The target was a HicB-like antitoxin domain-containing protein from the Terrabacteria group, with this sequence: MTLREKIHATVYPGDQSGYVAECEEFAIVTQGQTLDEIMQNLSEAIALYLEDEDLNQLQVVAQPSIIVTFELVPQYA

The starting binder was a 121-residue nanobody: EVQLVESGGGLVQPGGSLRLSCAASGFTLSENVMYWVRQAPGKGLEWVSEIFGRRGTTKYPDSVKGRFTISRDNAKNTLYLQMNSLRPEDTAVYYCAKQAPHGPPHAFDYRGQGTLVTVSS

Folding the sequences together gives this model.
């Protein structure tokens, strides 16, 4: 069985302020006020989620890369 | 301030159904991972459902899969647990819980006071 090497997340504006990042493969949702903060928080949350877990049961390699999609909400005239 | 208030527990016969509610305040449900967990008499906490993400992805352990359904109403900021085909071993205090920001799977930093479900003839 092939273990996944990539994890996918989407970053989008929060309902009130800041940003939300949610992971596709795992139950991980985190927040941040700036894009730098959200990327750091997402990386930490994923690393902690995978720490000392049965990676075969999660079907993921030990240090997957994270593919991040940013949802922009422009102001339209 | 984060608050979670469970309700809807009670006495029900085996094979019956019950719907639990959890009123949440101080945070947005759809921007968090939410759990239902339960504690049977003399036992530890057992995770019984989770919901996360904007699409409302749900997951269940085998012990309740097919019988329990987690859902939410984002407009009311309320989480639900529909429990069908109840068995005596489902007797427990049920809590709704909010995922801890950084931690292992099913870790939580807030829960409500709990609501008692008793399944008995």

Residues are numbered sequentially along each chain, not by an antibody scheme. Every structure and binding outcome here came from computation rather than experiment.

The site spanned target strands bearing Tyr12, Glu22, Val29 and Glu71, a loop including Phe26, Ala27 and Ile28, and a helical face from Asn41 to Tyr49. In the binder's CDR1, Glu31 hydrogen-bonded to the backbone of target Asp15, while Val33 lay against target Ala27, Ile28 and Val29. CDR2 placed Phe52 on the loop and Arg54 on the strands, and CDR3 met the helix through His102 and Pro105. This design served as the first lead.

The binder bearing F52Y/G53A/P101E was predicted to stick to the target far worse than the starting design. Binder Phe52 had rested on target Phe26 and Ala27, Gly53 had grazed target Glu22 and Val29, and Pro101 had grazed target Ala45. The mutant added a hydroxyl, a methyl and a negative charge at once. It could not be placed reliably on the target, so no single substitution could be blamed.

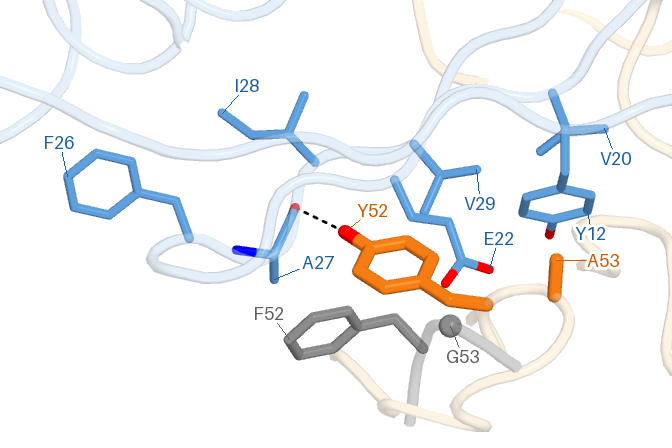
F52Y and G53A near target Glu22, Phe26, Ala27 and Val29, with old side chains gray, new ones orange and target residues blue. Dashes in these pictures mark polar contacts in a single prediction; the text follows the consensus of the predictions, so the two can differ.

Computationally, the mutant carrying R54I bound unfavorably compared with the current lead. Binder Arg54 had packed against target Tyr12 and formed a salt bridge with target Glu71. Isoleucine preserved only the hydrogen bond from its backbone to target Glu22, suggesting that a short, branched hydrocarbon lacked both the reach and the charge for this site.

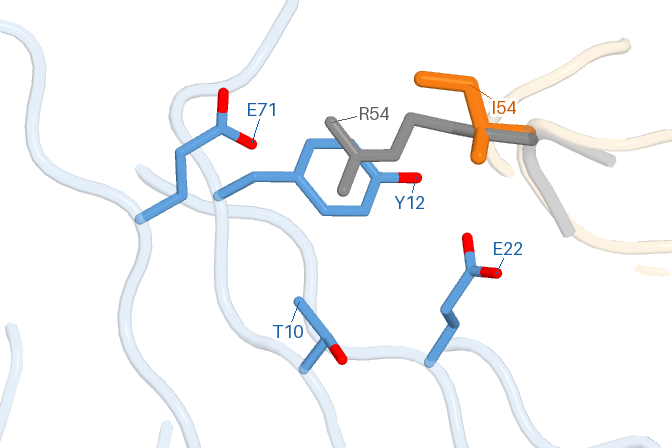
R54I beside target Tyr12, Glu22 and Glu71.

With the current lead as the baseline, the CDR3 substitutions Q99Y/P101M/P105L lowered predicted affinity. Tyr99 lost the hydrogen bond that Gln99 had made to the backbone of target Ala27. Met101 reached target Thr30, and Leu105 kept proline's contacts with target Tyr49 and Glu53. Binder His102, although unchanged, lost its hold on target Asn41 and Ala45, so the substitutions may together have shifted CDR3 on the helix.

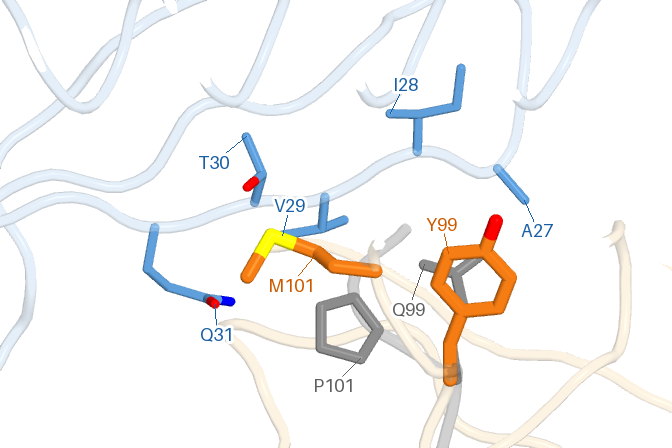
P101M and Q99Y along target Ala27 through Gln31.

After R54K, the computed affinity for the target was lower than the current lead's. Lysine retained the positive charge, the packing on target Tyr12 and the backbone bond to target Glu22, but not the salt bridge to target Glu71. Both single substitutions at this position thus lost that bridge, which probably depended on arginine's longer reach and broad guanidinium group.

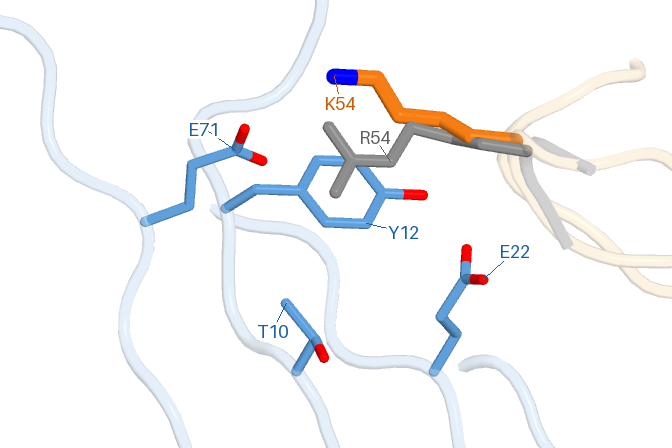
R54K beside target Tyr12, Glu22 and Glu71.

The binder bearing H102G was expected to hold the target less well than the current lead. Histidine had lain against target Asn41, Glu44, Ala45 and Leu48 and hydrogen-bonded to the Asn41 backbone. Glycine, having no side chain, merely brushed target Thr30. Binder Pro104 picked up target Leu48, but apparently could not replace the lost coverage of the helix.

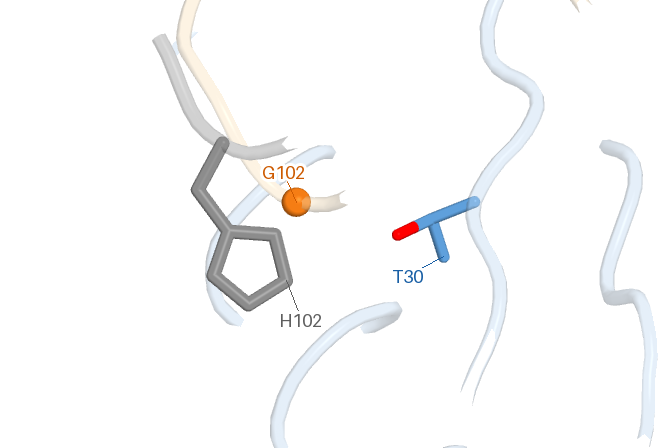
H102G near target Thr30, with the old binder laid onto the new pose.

Computationally, the mutant carrying H102M bound favorably compared with the current lead. Methionine gave up the hydrogen bond to target Asn41 yet covered the same helical residues. Elsewhere, binder Phe52 gained target Val29, and the backbone of binder Arg55 bonded to target Glu22. Packing at position 102 therefore seemed to matter more than the hydrogen bond, and a flexible, nonpolar side chain may have fitted the helix better than a ring. H102M was carried forward.

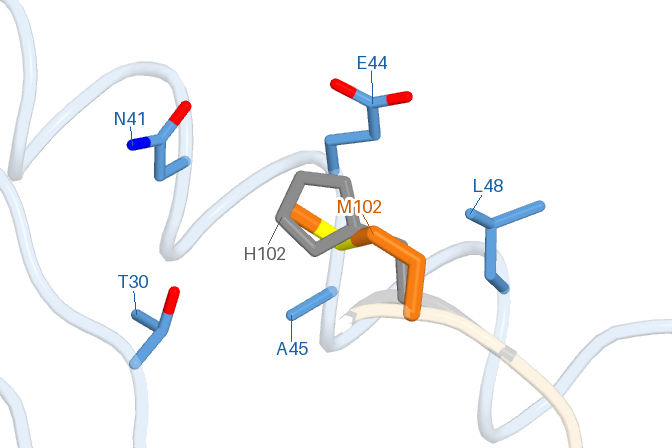
H102M with target Asn41, Glu44, Ala45 and Leu48.

Relative to the current lead, E31L/N32S/G53Y sharply lowered predicted affinity. Binder Glu31 had contacted target Gly14, Asp15 and Val20, whereas binder Asn32 and Gly53 had made only glancing contacts. Leucine could not reproduce glutamate's side-chain hydrogen bond, and tyrosine would need much more room than glycine. Either might have mattered, but the mutant yielded no dependable complex in which to check.

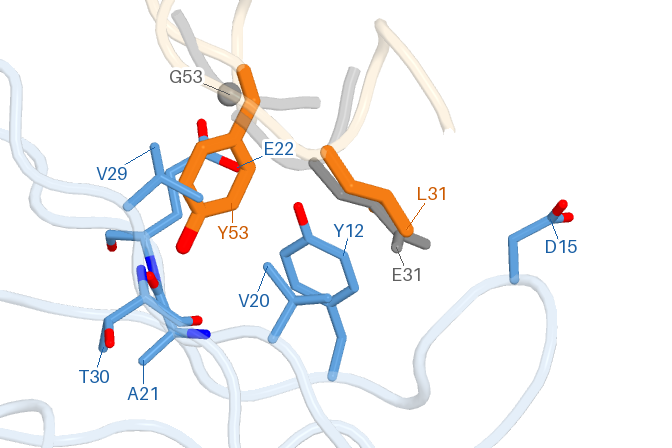
E31L and G53Y near target Asp15, Val20, Glu22 and Val29, with the mutant laid onto the earlier design's pose.

After G103A, the modelled affinity was higher than the current lead's. This CDR3 glycine had skimmed target Leu48 and Tyr49, and alanine skimmed only Leu48. Binder Pro105 gained target Asp52, but binder Met102 lost target Ala45 and Leu48, and binder Gln99 lost its bond to target Ala27. These contacts did not readily explain the improvement. The lead now carried H102M/G103A.

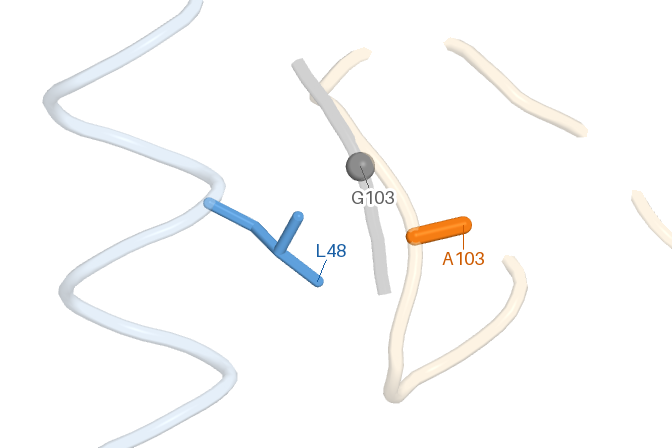
G103A next to target Leu48.

The mutant bearing N32Y was predicted to stick less well than the current lead. In CDR1, asparagine had only grazed target Val29 and Gln31, whereas tyrosine packed against Gln31. Although other contacts also formed, neighboring binder Val33 lost target Ala27 and Ile28, and binder Glu50 lost Ala27 too. Accommodating the ring may have cost more at the target loop than it gained elsewhere.

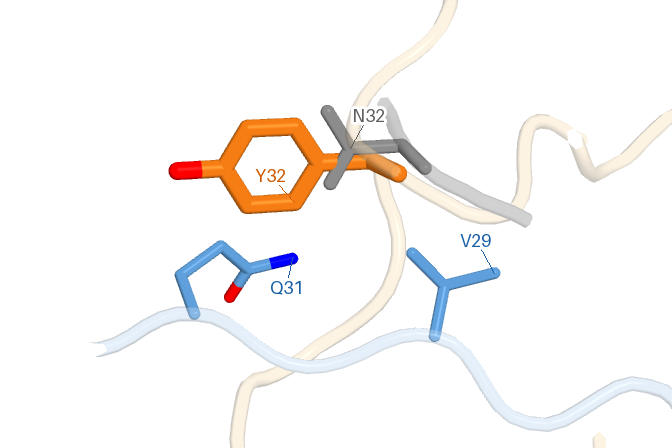
N32Y beside target Val29 and Gln31.

Computationally, the binder carrying G53A bound very unfavorably compared with the current lead. Alanine turned glycine's light contact with target Glu22 and Val29 into packing and added a hydrogen bond from its backbone to Glu22. However, binder Val33, Glu50 and Phe52 lost target Ile28, Ala27 and Val29, respectively. Even a methyl group here may have wedged the surfaces apart, an inference consistent with both earlier mutants that replaced Gly53.

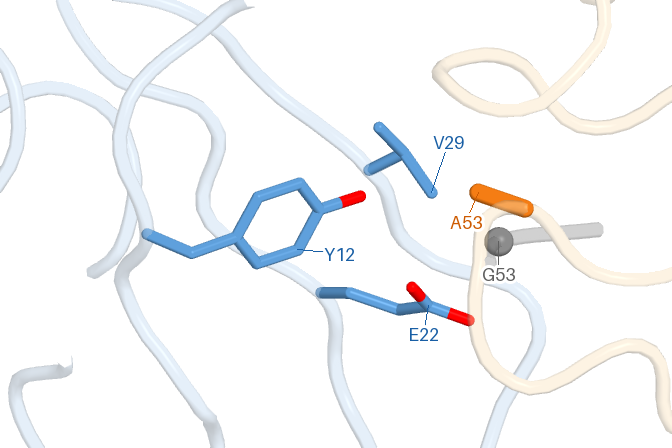
G53A among target Tyr12, Glu22 and Val29.

With the current lead as the baseline, P105D greatly reduced computed affinity. Binder Pro105 had rested against target Tyr49, Asp52 and Glu53. Aspartate kept the Tyr49 contact but brought a negative charge close to Glu53. Repulsion was the likely cause, perhaps compounded by the loss of proline's restraint on the CDR3 backbone.

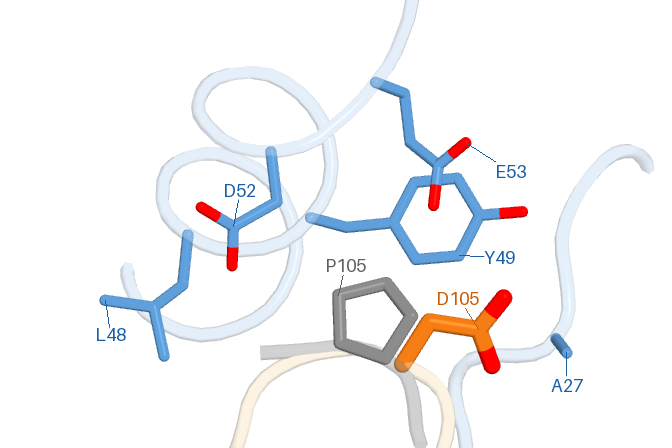
P105D near target Tyr49, Asp52 and Glu53.

After K59I, predicted affinity was lower than the current lead's. This CDR2 lysine had lain at the fringe of the interface near target Glu25, and isoleucine just reached target Ala27 instead. Binder Arg55 also lost its contacts with target Glu22 and Glu24. A positive charge plausibly suited this acidic stretch even without close packing.

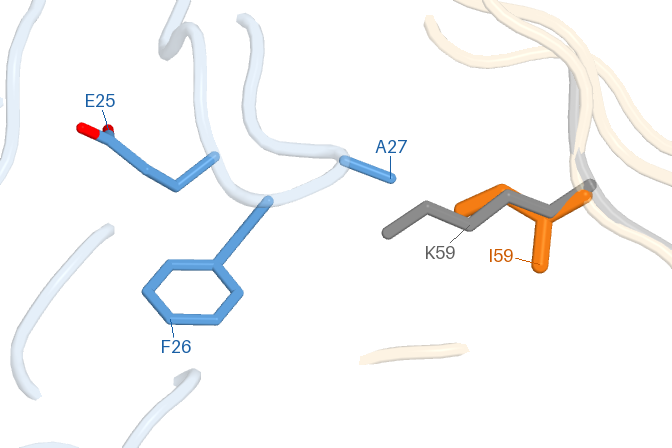
K59I near target Glu25, Phe26 and Ala27.

The binder bearing M102G was expected to hold the target far more weakly than the current lead. Methionine's packing on target Asn41 and Glu44 disappeared, leaving glycine in marginal contact with target Leu48. As with H102G, binder Pro104 gained Leu48 while binder Val33 lost target Ile28. Both results pointed to a need for a substantial side chain against the helix.

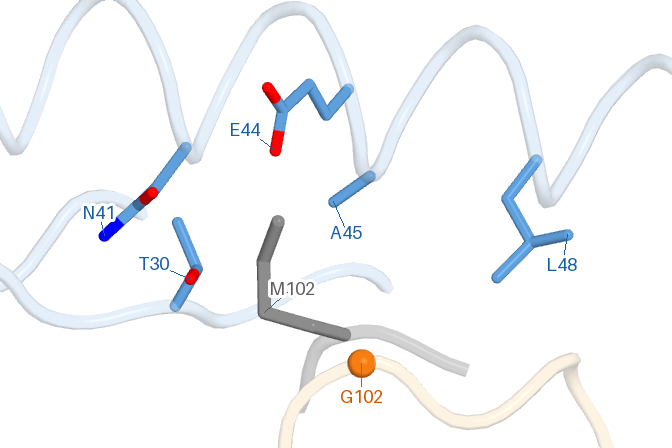
M102G with target Asn41, Glu44, Ala45 and Leu48.

Computationally, the mutant carrying E31Y/N32Y/V33Y bound much less favorably than the current lead. Binder Glu31 had bonded to the backbone of target Asp15, and the compact Val33 had fitted against target Ala27, Ile28 and Val29. A run of aromatic rings may have overcrowded CDR1, but no trustworthy binding arrangement emerged, and the individual effects could not be separated.

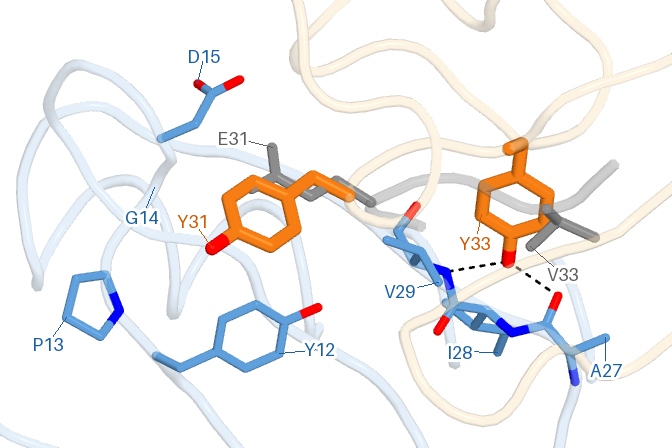
E31Y and V33Y near target Gly14, Asp15 and Ala27 through Val29.

Taking the current lead as the baseline, N32Y/Q99G/A103G raised predicted affinity. Binder Tyr32 again packed on target Gln31, but this time binder Val33 kept its contacts. Position 99 made no stable contact before or after, and the restored Gly103 skimmed target Leu48 and Tyr49. Binder Lys59 bonded to the backbone of target Glu25, the binder Pro101 backbone bonded to target Thr30, and Met102 regained target Ala45, although some contacts around CDR2 were lost. Because N32Y alone had been unfavorable, the glycines may have supplied room or flexibility that let the ring fit. All three substitutions were carried forward.

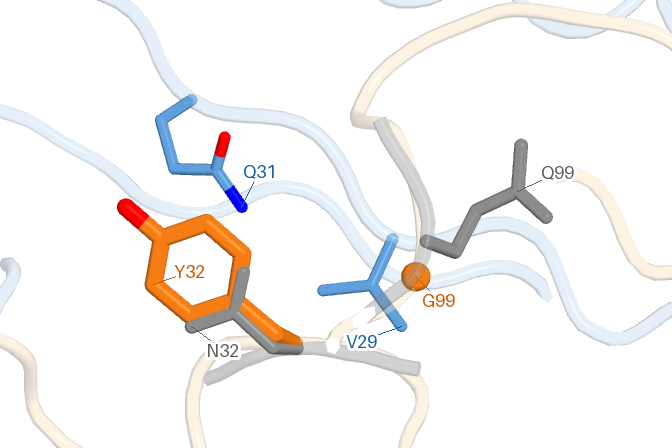
N32Y and Q99G near target Val29 and Gln31.

After E31T/V33Y/R54Y, the modelled affinity was far below the current lead's. Threonine shortened the side chain that had reached target Asp15, Tyr33 added bulk where valine had met the target loop, and Tyr54 removed the charge that had paired with target Glu71. Each was a plausible liability, but the mutant's position on the target was too uncertain to interpret.

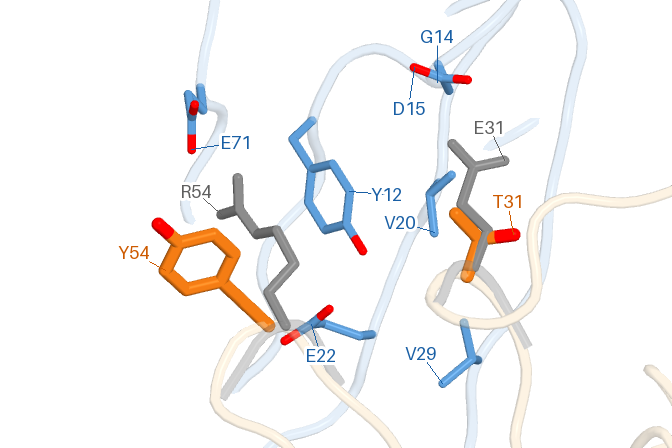
R54Y and E31T near target Tyr12, Asp15 and Glu71, with the mutant laid onto the earlier design's pose.

The binder bearing V33E was predicted to stick far worse than the current lead. Glutamate hydrogen-bonded to the backbones of target Ile28 and Val29 but gave up valine's packing on target Ala27 and Ile28. Binder Phe52 also lost target Phe26, and binder Lys59 lost its bond to target Glu25. The new hydrogen bonds probably could not repay the cost of stripping water from a carboxylate at a nonpolar patch.

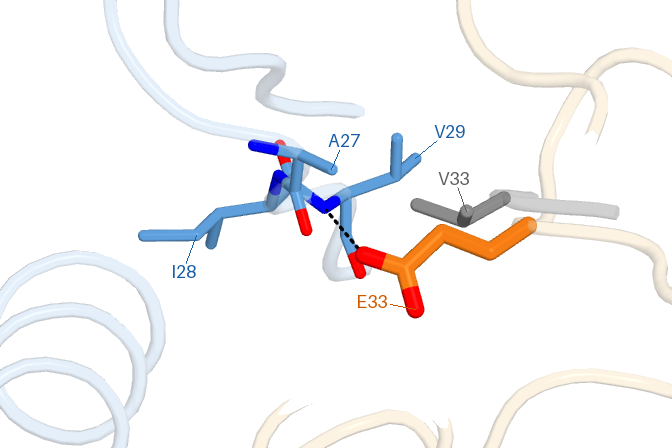
V33E against target Ala27, Ile28 and Val29.

The best design overall carried N32Y/Q99G/H102M, had a confidently modelled interface, and was predicted to bind far better than the starting nanobody. Its sequence was: EVQLVESGGGLVQPGGSLRLSCAASGFTLSEYVMYWVRQAPGKGLEWVSEIFGRRGTTKYPDSVKGRFTISRDNAKNTLYLQMNSLRPEDTAVYYCAKGAPMGPPHAFDYRGQGTLVTVSS

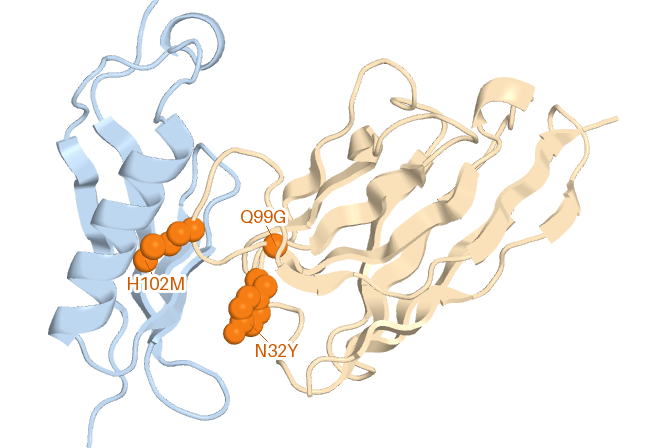
The final complex, with the target pale blue, the binder pale orange and the side chains that differ from the start as orange spheres.

Taken together, the predictions favored a binder that gripped the target's loop, strands and helix at once. At the loop, they favored a compact, nonpolar Val33 alongside the aromatic Phe52. At the strands, they favored Arg54, which reached both target Tyr12 and Glu71, with glycine beside it at position 53. At the helix, they favored a long, nonpolar side chain such as Met102, with Pro105 against target Tyr49. Binder Lys59 suited the acidic edge, and binder Glu31 kept its hydrogen bonds, although it was never substituted alone. Tyr32 was favored only in the company of glycines at binder positions 99 and 103. The changes to avoid, by these predictions, were added bulk at binder position 53, negative charge at 33 or 105, loss of the side chain at 102, and loss of the salt bridge at 54.